Tuning a nanobody against Cmr5

The starting design was a 117-residue nanobody modelled against the CRISPR type III-B/RAMP module-associated protein Cmr5 from a Candidatus Bathyarchaeota archaeon. All structures and outcomes here came from prediction, and none from experiment.

Target sequence: MSLKKMEKSGNSKFVDPRLLSNVFQHILSRRFADAERSIDELEVKIRERGYSEFASGFICALKGIVLMYRAGEQDTFISKLDLNNASMLKRYYREFLEHSKNKLHADYDCGYFSALAEFVHFALKNVDKKG

Starting nanobody: QVQLVESGGGLVQSGDSLRLSCTASGRTIDYLFMGWYRQAPGKRRELVADIGHMVLREYADSVKGRFTISRDNTKDTVYLQMNSLKPEDTAVYYCNALDIDDDVDYWGKGTQVTVSS

Computed backbone of the complex, before any changes:
Amino acid sequence: MSLKKMEKSGNSKFVDPRLLSNVFQHILSRRFADAERSIDELEVKIRERGYSEFASGFICALKGIVLMYRAGEQDTFISKLDLNNASMLKRYYREFLEHSKNKLHADYDCGYFSALAEFVHFALKNVDKKG
Amino acid sequence: QVQLVESGGGLVQSGDSLRLSCTASGRTIDYLFMGWYRQAPGKRRELVADIGHMVLREYADSVKGRFTISRDNTKDTVYLQMNSLKPEDTAVYYCNALDIDDDVDYWGKGTQVTVSS
Repeated sequence: MSLKKMEKSGNSKFVDPRLLSNVFQHILSRRFADAERSIDELEVKIRERGYSEFASGFICALKGIVLMYRAGEQDTFISKLDLNNASMLKRYYREFLEHSKNKLHADYDCGYFSALAEFVHFALKNVDKKG
Repeated sequence: QVQLVESGGGLVQSGDSLRLSCTASGRTIDYLFMGWYRQAPGKRRELVADIGHMVLREYADSVKGRFTISRDNTKDTVYLQMNSLKPEDTAVYYCNALDIDDDVDYWGKGTQVTVSS
């Protein structure tokens, strides 16, 4: 039946893509209070699926991105990201993706870098739309 | 060198479903930004769907709710499930990959999808 077919699609829905996109859109629009509320909603949804170290790291990275942009820190790697420089974003994407898949890393670190990779990919699409 | 092979196109009736596949060789899809584009006669090639490494998905407004993009990294394959097809979906569908290391866009040869009323 169609319900069981949905479960065999091959994609585990860790989190709703639309909710994650909303988080990133709020960050890029500098709507940090809205971003924080969206992250809280995402965290609730993830807890409904059960706690994991991967999920904990993923959420921590999202919160970290908001904090660093809100604070305006000049010396953090996130504050040094040029969101209009596609080549720079691609180099960071590769680095973050490699870390997210490194079997020597704890699941927390894998989740952390996975969220950073998603953010950079989202930022790359934003550059393409404005170019 | 990245090579992309699309499959799954065909002639169907309005309301039918199709599933397109795009298999990459020469590089694992982990290191590719991948998506589906389409080009109808007399129109520009347009983005249909784009897929992130785990969570992110983007869809053209005209296909939201009807099309679903997915990936299987163990098969180096990206899929496009197309439900509730309309004659307006008639086009050549192209798989696209951007290699994160060399800034080169790779395109498949395309697969024809034709939806009759």

Numbering runs sequentially along each chain, without an antibody scheme. The nanobody lay across a mostly helical surface. In CDR2, its M54, V55 and L56 covered hydrophobic target residues and hydrogen-bonded through their backbone to target E118. In CDR1, Y31 rested on target R94, L97 and E98, and F33 on target Y93, H121 and L124. Binder D50 and E58 formed salt bridges with target K125, while D101 and D103 in CDR3 paired with target R94 and K90, respectively. This design was the first lead.

Trial 1 combined Y31E, D50I and G52A, and predicted affinity was much lower. No reliable pose emerged. The substitutions removed an aromatic ring, took away a partner of target K125 and added a methyl group near target E118 and H121. Any of these could have been responsible.

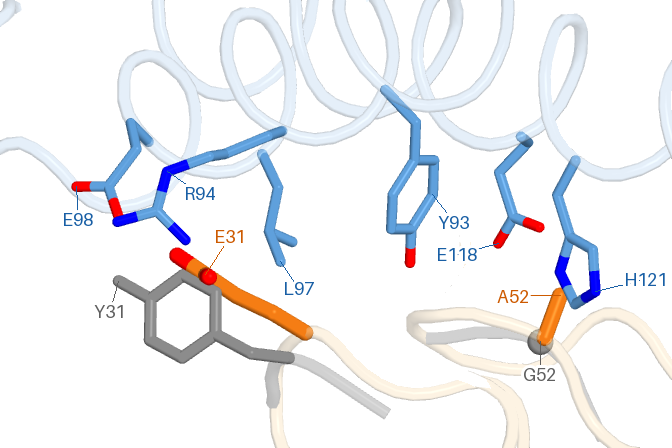
Y31E and G52A laid onto the earlier pose near target R94, L97, E98, E118 and H121, with old side chains gray, new ones orange and target residues blue. These views use one predicted model apiece and draw its polar contacts as dashes; the discussion ignores those that don't recur across predictions.

Trial 2, F33H with D101S, was strongly disfavored by the calculation, which could not place the binder with confidence. Histidine is more polar than the phenylalanine that had lain against target Y93 and L124, and serine could not replace the salt bridge to target R94.

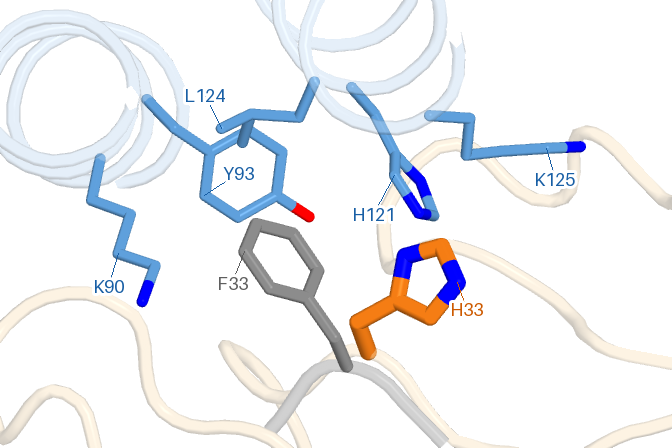
F33H laid onto the earlier pose beside target Y93, H121 and L124.

In trial 3, D30Y and E58V made the modelled interaction stronger. Binder D30 had only grazed the target, whereas tyrosine packed against target L97 and K101. Valine gave up the salt bridge to target K125 but met F122, and binder D50 gained a hydrogen bond to target H121. The added packing may have outweighed the lost charge pair. This variant became the current lead.

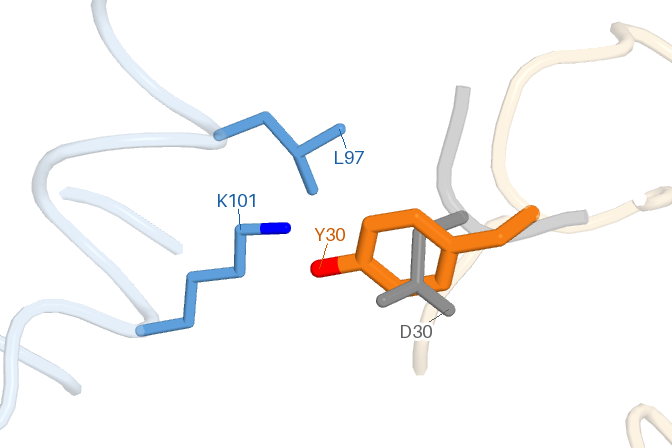
D30Y beside target L97 and K101.

Trial 4 paired F33R with L56Y and was expected to hurt considerably. The pose became uncertain. Arginine brought positive charge to a largely nonpolar contact, while tyrosine may have been too large for the space leucine filled among target L20, F24 and F122.

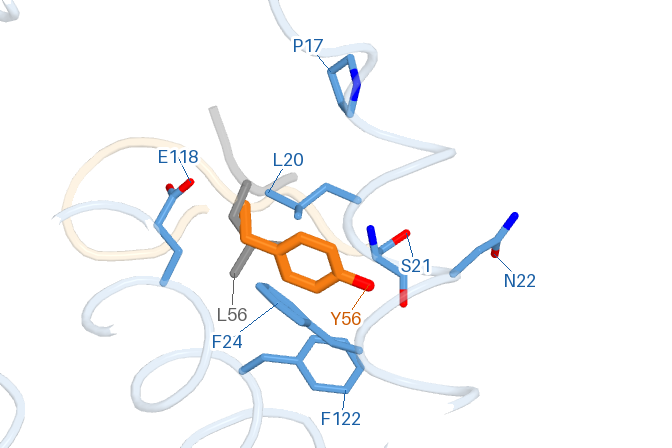
L56Y laid onto the earlier pose among target L20, S21, F24 and F122.

Trial 5 tried F33I and L56F at the same positions, and predicted affinity again fell sharply, with no dependable pose. Both side chains stayed hydrophobic, which suggested that shape also mattered at one or both sites.

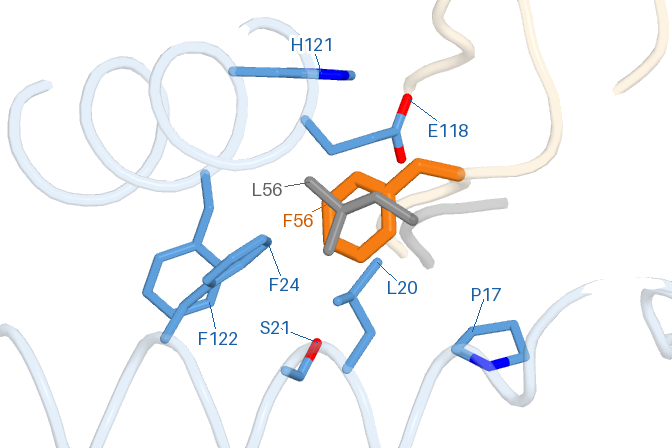
L56F near target L20, F24, H121 and F122.

With Y30V and L56I in trial 6, the modelled interaction got much weaker and no convincing placement was found. Valine offered less reach toward target L97 and K101. Isoleucine matches leucine in size but branches closer to the backbone, which might have disturbed the hydrogen bond to target E118.

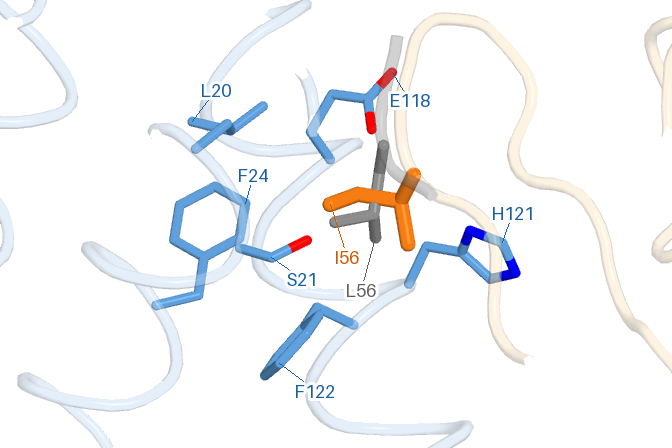
L56I near target L20, F24, E118 and F122.

Trial 7 introduced F33L, G52N and V58T, a set the calculation heavily disfavored. Without a trustworthy pose, the cause stayed open. Leucine removed a ring, asparagine added bulk where glycine had skimmed target E118 and H121, and threonine put a hydroxyl where valine had met target F122.

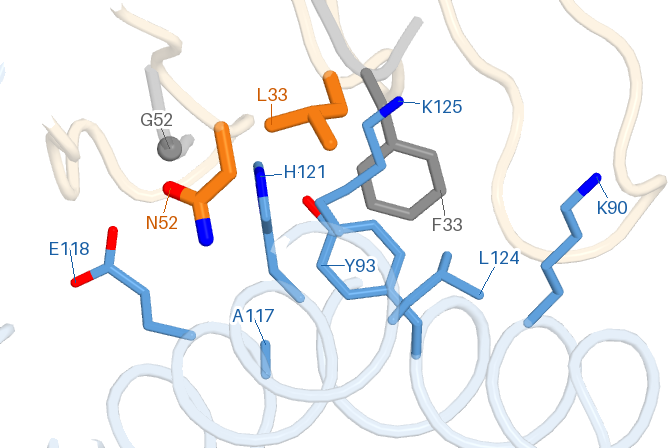
F33L and G52N laid onto the earlier pose near target Y93, E118, H121 and L124.

Trial 8 combined Y30M, F33L and L98V and left predicted affinity about the same. Methionine kept the contact with target K101 but not L97, and valine in CDR3 only brushed target K90. Leucine at binder position 33 still packed against target Y93, H121 and L124, so a ring was not essential there, and suspicion for trial 7 shifted toward G52N or V58T. The current lead was retained.

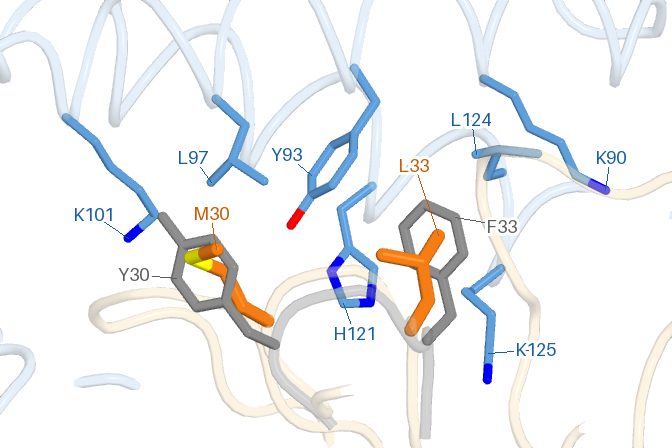
F33L and Y30M beside target Y93, L97, K101, H121 and L124.

Trial 9 made Y30D, V55Y and V58M, and predicted affinity was higher. The restored aspartate now formed a salt bridge with target K101. At binder position 55, valine had touched target F14, V15 and L20; tyrosine instead reached the rings of target F54 and F58 while keeping the backbone bond to E118. The longer methionine spanned target F122 and K125. Each was a plausible contributor, and all three passed into the new lead.

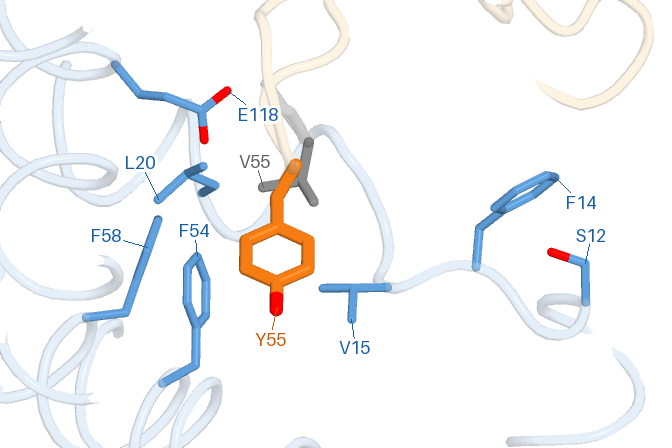
V55Y among target F14, V15, L20, F54 and F58.

Trial 10, with F33Q, D50S and L56Y, was expected to hurt badly and yielded no settled pose. Glutamine made a hydrophobic contact polar, serine removed the charge facing target K125, and tyrosine again enlarged the side chain beside target F24 and F122.

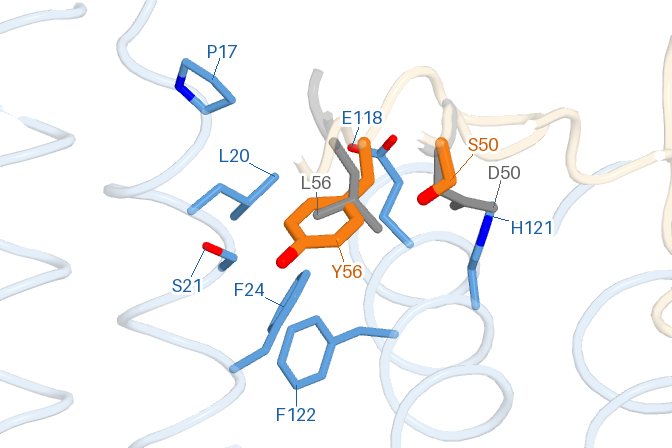
L56Y and D50S laid onto the earlier pose near target F24, E118, H121 and F122.

In trial 11, D50E, H53A and I100Q greatly weakened the modelled interaction, leaving the binder's position unresolved. Glutamate kept the charge but lengthened the side chain bonded to target H121. Alanine could not supply histidine's side-chain hydrogen bonding near target S114, and glutamine replaced a nonpolar contact with target Y93 and R94.

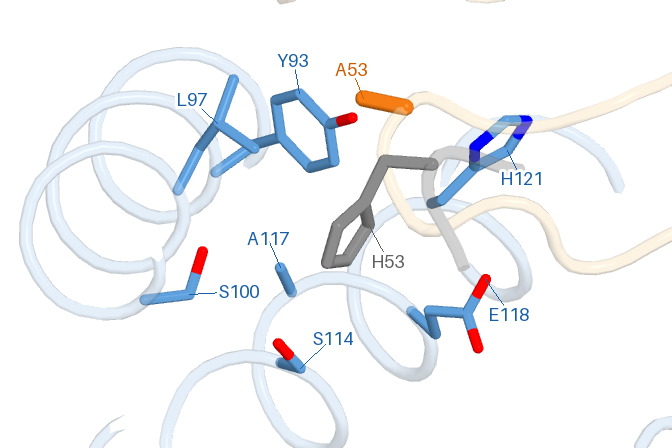
H53A laid onto the earlier pose near target L97, S114 and E118.

Trial 12 brought Y31H and R57S, and predicted affinity dropped steeply. The binder shifted on the target. Tyrosine had packed against target R94 and L97, but histidine found no stable partner, and serine scarcely reached target P17, where arginine had rested. Binder D30 also lost its salt bridge to target K101. One or both original side chains probably helped hold the orientation.

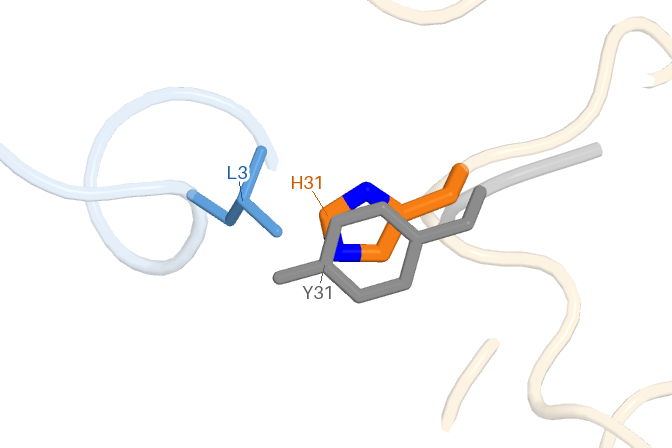
Y31H with the old binder laid onto the new pose, and target L3 drawn.

Trial 13, F33Y with I100Q, was strongly disfavored by the calculation and gave no credible pose. Both substitutions added polar groups at sites that had packed against target Y93. Burying such groups without hydrogen-bond partners is costly, which may explain the result.

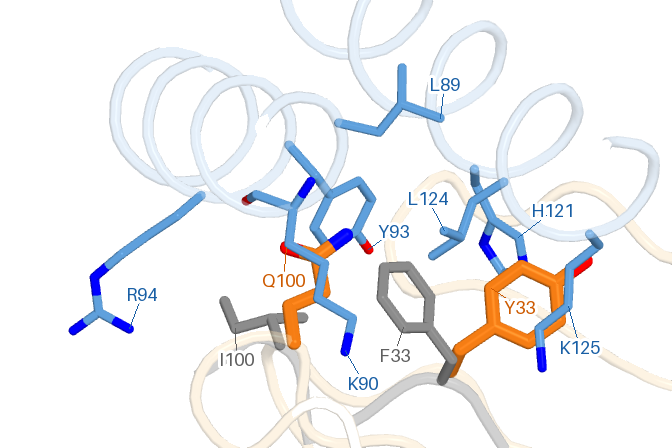
F33Y and I100Q laid onto the earlier pose near target Y93, R94, H121 and L124.

Trial 14 introduced T28D and L98D, and the modelled interaction got stronger. Binder position 28 made no lasting contact before or after. At position 98, leucine had simply leaned on target K90, whereas aspartate formed salt bridges with both K90 and K125. Binder D103 and D50 lost their bridges to those lysines, but D99 gained a backbone hydrogen bond to target K90. The contacts pointed to L98D, although it was not tested alone. Both substitutions joined the current lead.

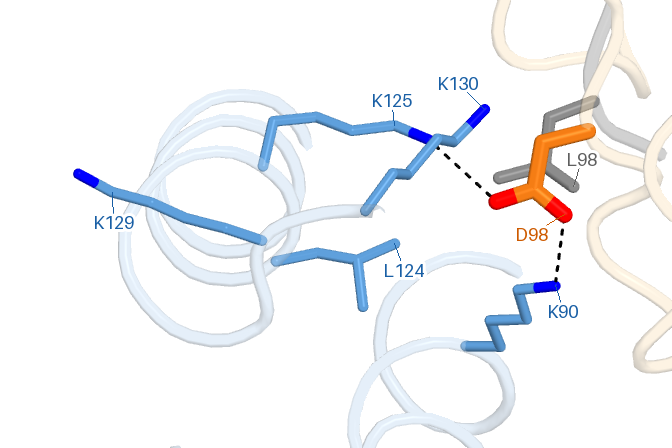
L98D near target K90, K125, K129 and K130.

Trial 15 combined L56P and I100L and lowered predicted affinity substantially. Leucine at binder position 100 kept the contacts with target Y93 and R94. Proline touched only target P17, giving up F24, H121, F122 and the backbone bond to E118. Because proline has no backbone NH to donate, it was the likelier cause.

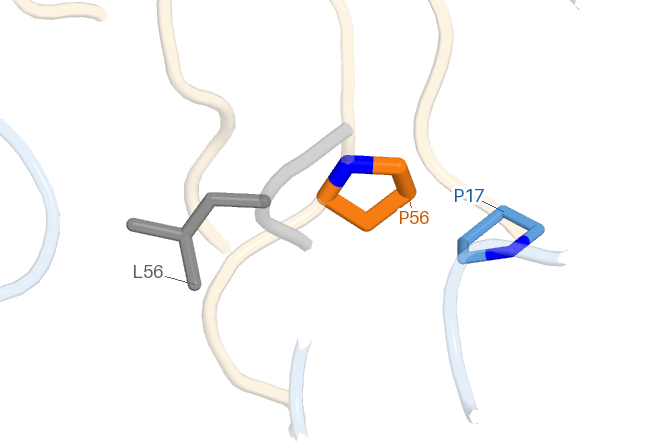
L56P beside target P17, with the old binder laid onto the new pose.

In trial 16, Y55V and M58E restored the starting residues, and the modelled interaction became far weaker. Valine returned to target V15, P17 and L20 but no longer reached F54 and F58. Glutamate traded packing on target F122 and K125 for a salt bridge to K129. That exposed charge pair apparently could not make up for the lost packing.

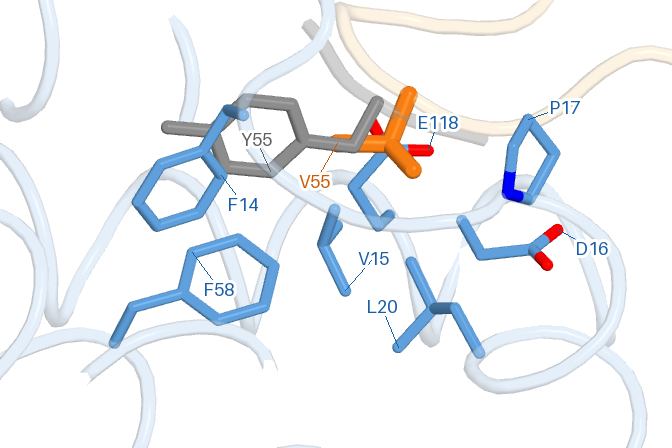
Y55V near target V15, P17, L20 and F58.

Trial 17, D103K with D105E, made no appreciable difference to the prediction. Binder position 103 stayed at the fringe of target S87 and K90 despite the charge reversal, and glutamate lost the salt bridge that D105 had made with target K130. These CDR3 positions appeared peripheral, and neither substitution was kept.

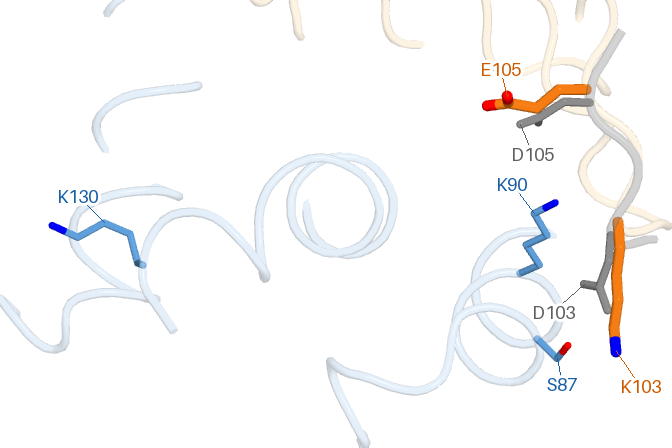
D103K and D105E near target S87, K90 and K130.

The best design was therefore the lead from trial 14, which differed from the start by T28D, V55Y, E58M and L98D. Its predicted affinity was far higher than the starting design's, and its interface was modelled with confidence.

Final nanobody: QVQLVESGGGLVQSGDSLRLSCTASGRDIDYLFMGWYRQAPGKRRELVADIGHMYLRMYADSVKGRFTISRDNTKDTVYLQMNSLKPEDTAVYYCNADDIDDDVDYWGKGTQVTVSS

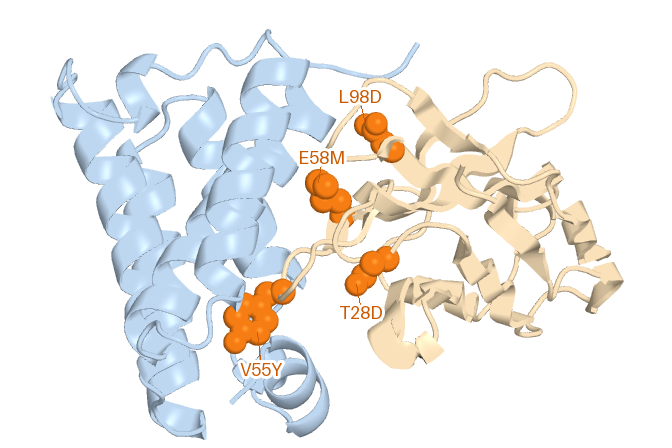
The final complex, with the target pale blue, the binder pale orange and side chains that differ from the start as orange spheres.

Since substitutions always came in groups, the lessons for single positions remain inferences. The predictions favored a CDR2 whose backbone bonded to target E118, with binder Y55 reaching target F54 and F58, L56 against target F24 and F122, and M58 across target F122 and K125. They favored hydrophobic side chains at binder positions 33 (phenylalanine or leucine) and 100 beside target Y93, and tyrosine at 31 over target R94 and L97. Around this core, the preferred design set aspartates against basic residues: binder D98 at target K90 and K125, D101 at R94, and D30 at K101, although position 30 also accepted larger side chains. Every variant that replaced binder D50, G52, H53 or L56 fared poorly. The predictions thus favor keeping those residues, avoiding polar groups at 33 and 100, and not trading hydrophobic packing in CDR2 for a salt bridge at the rim.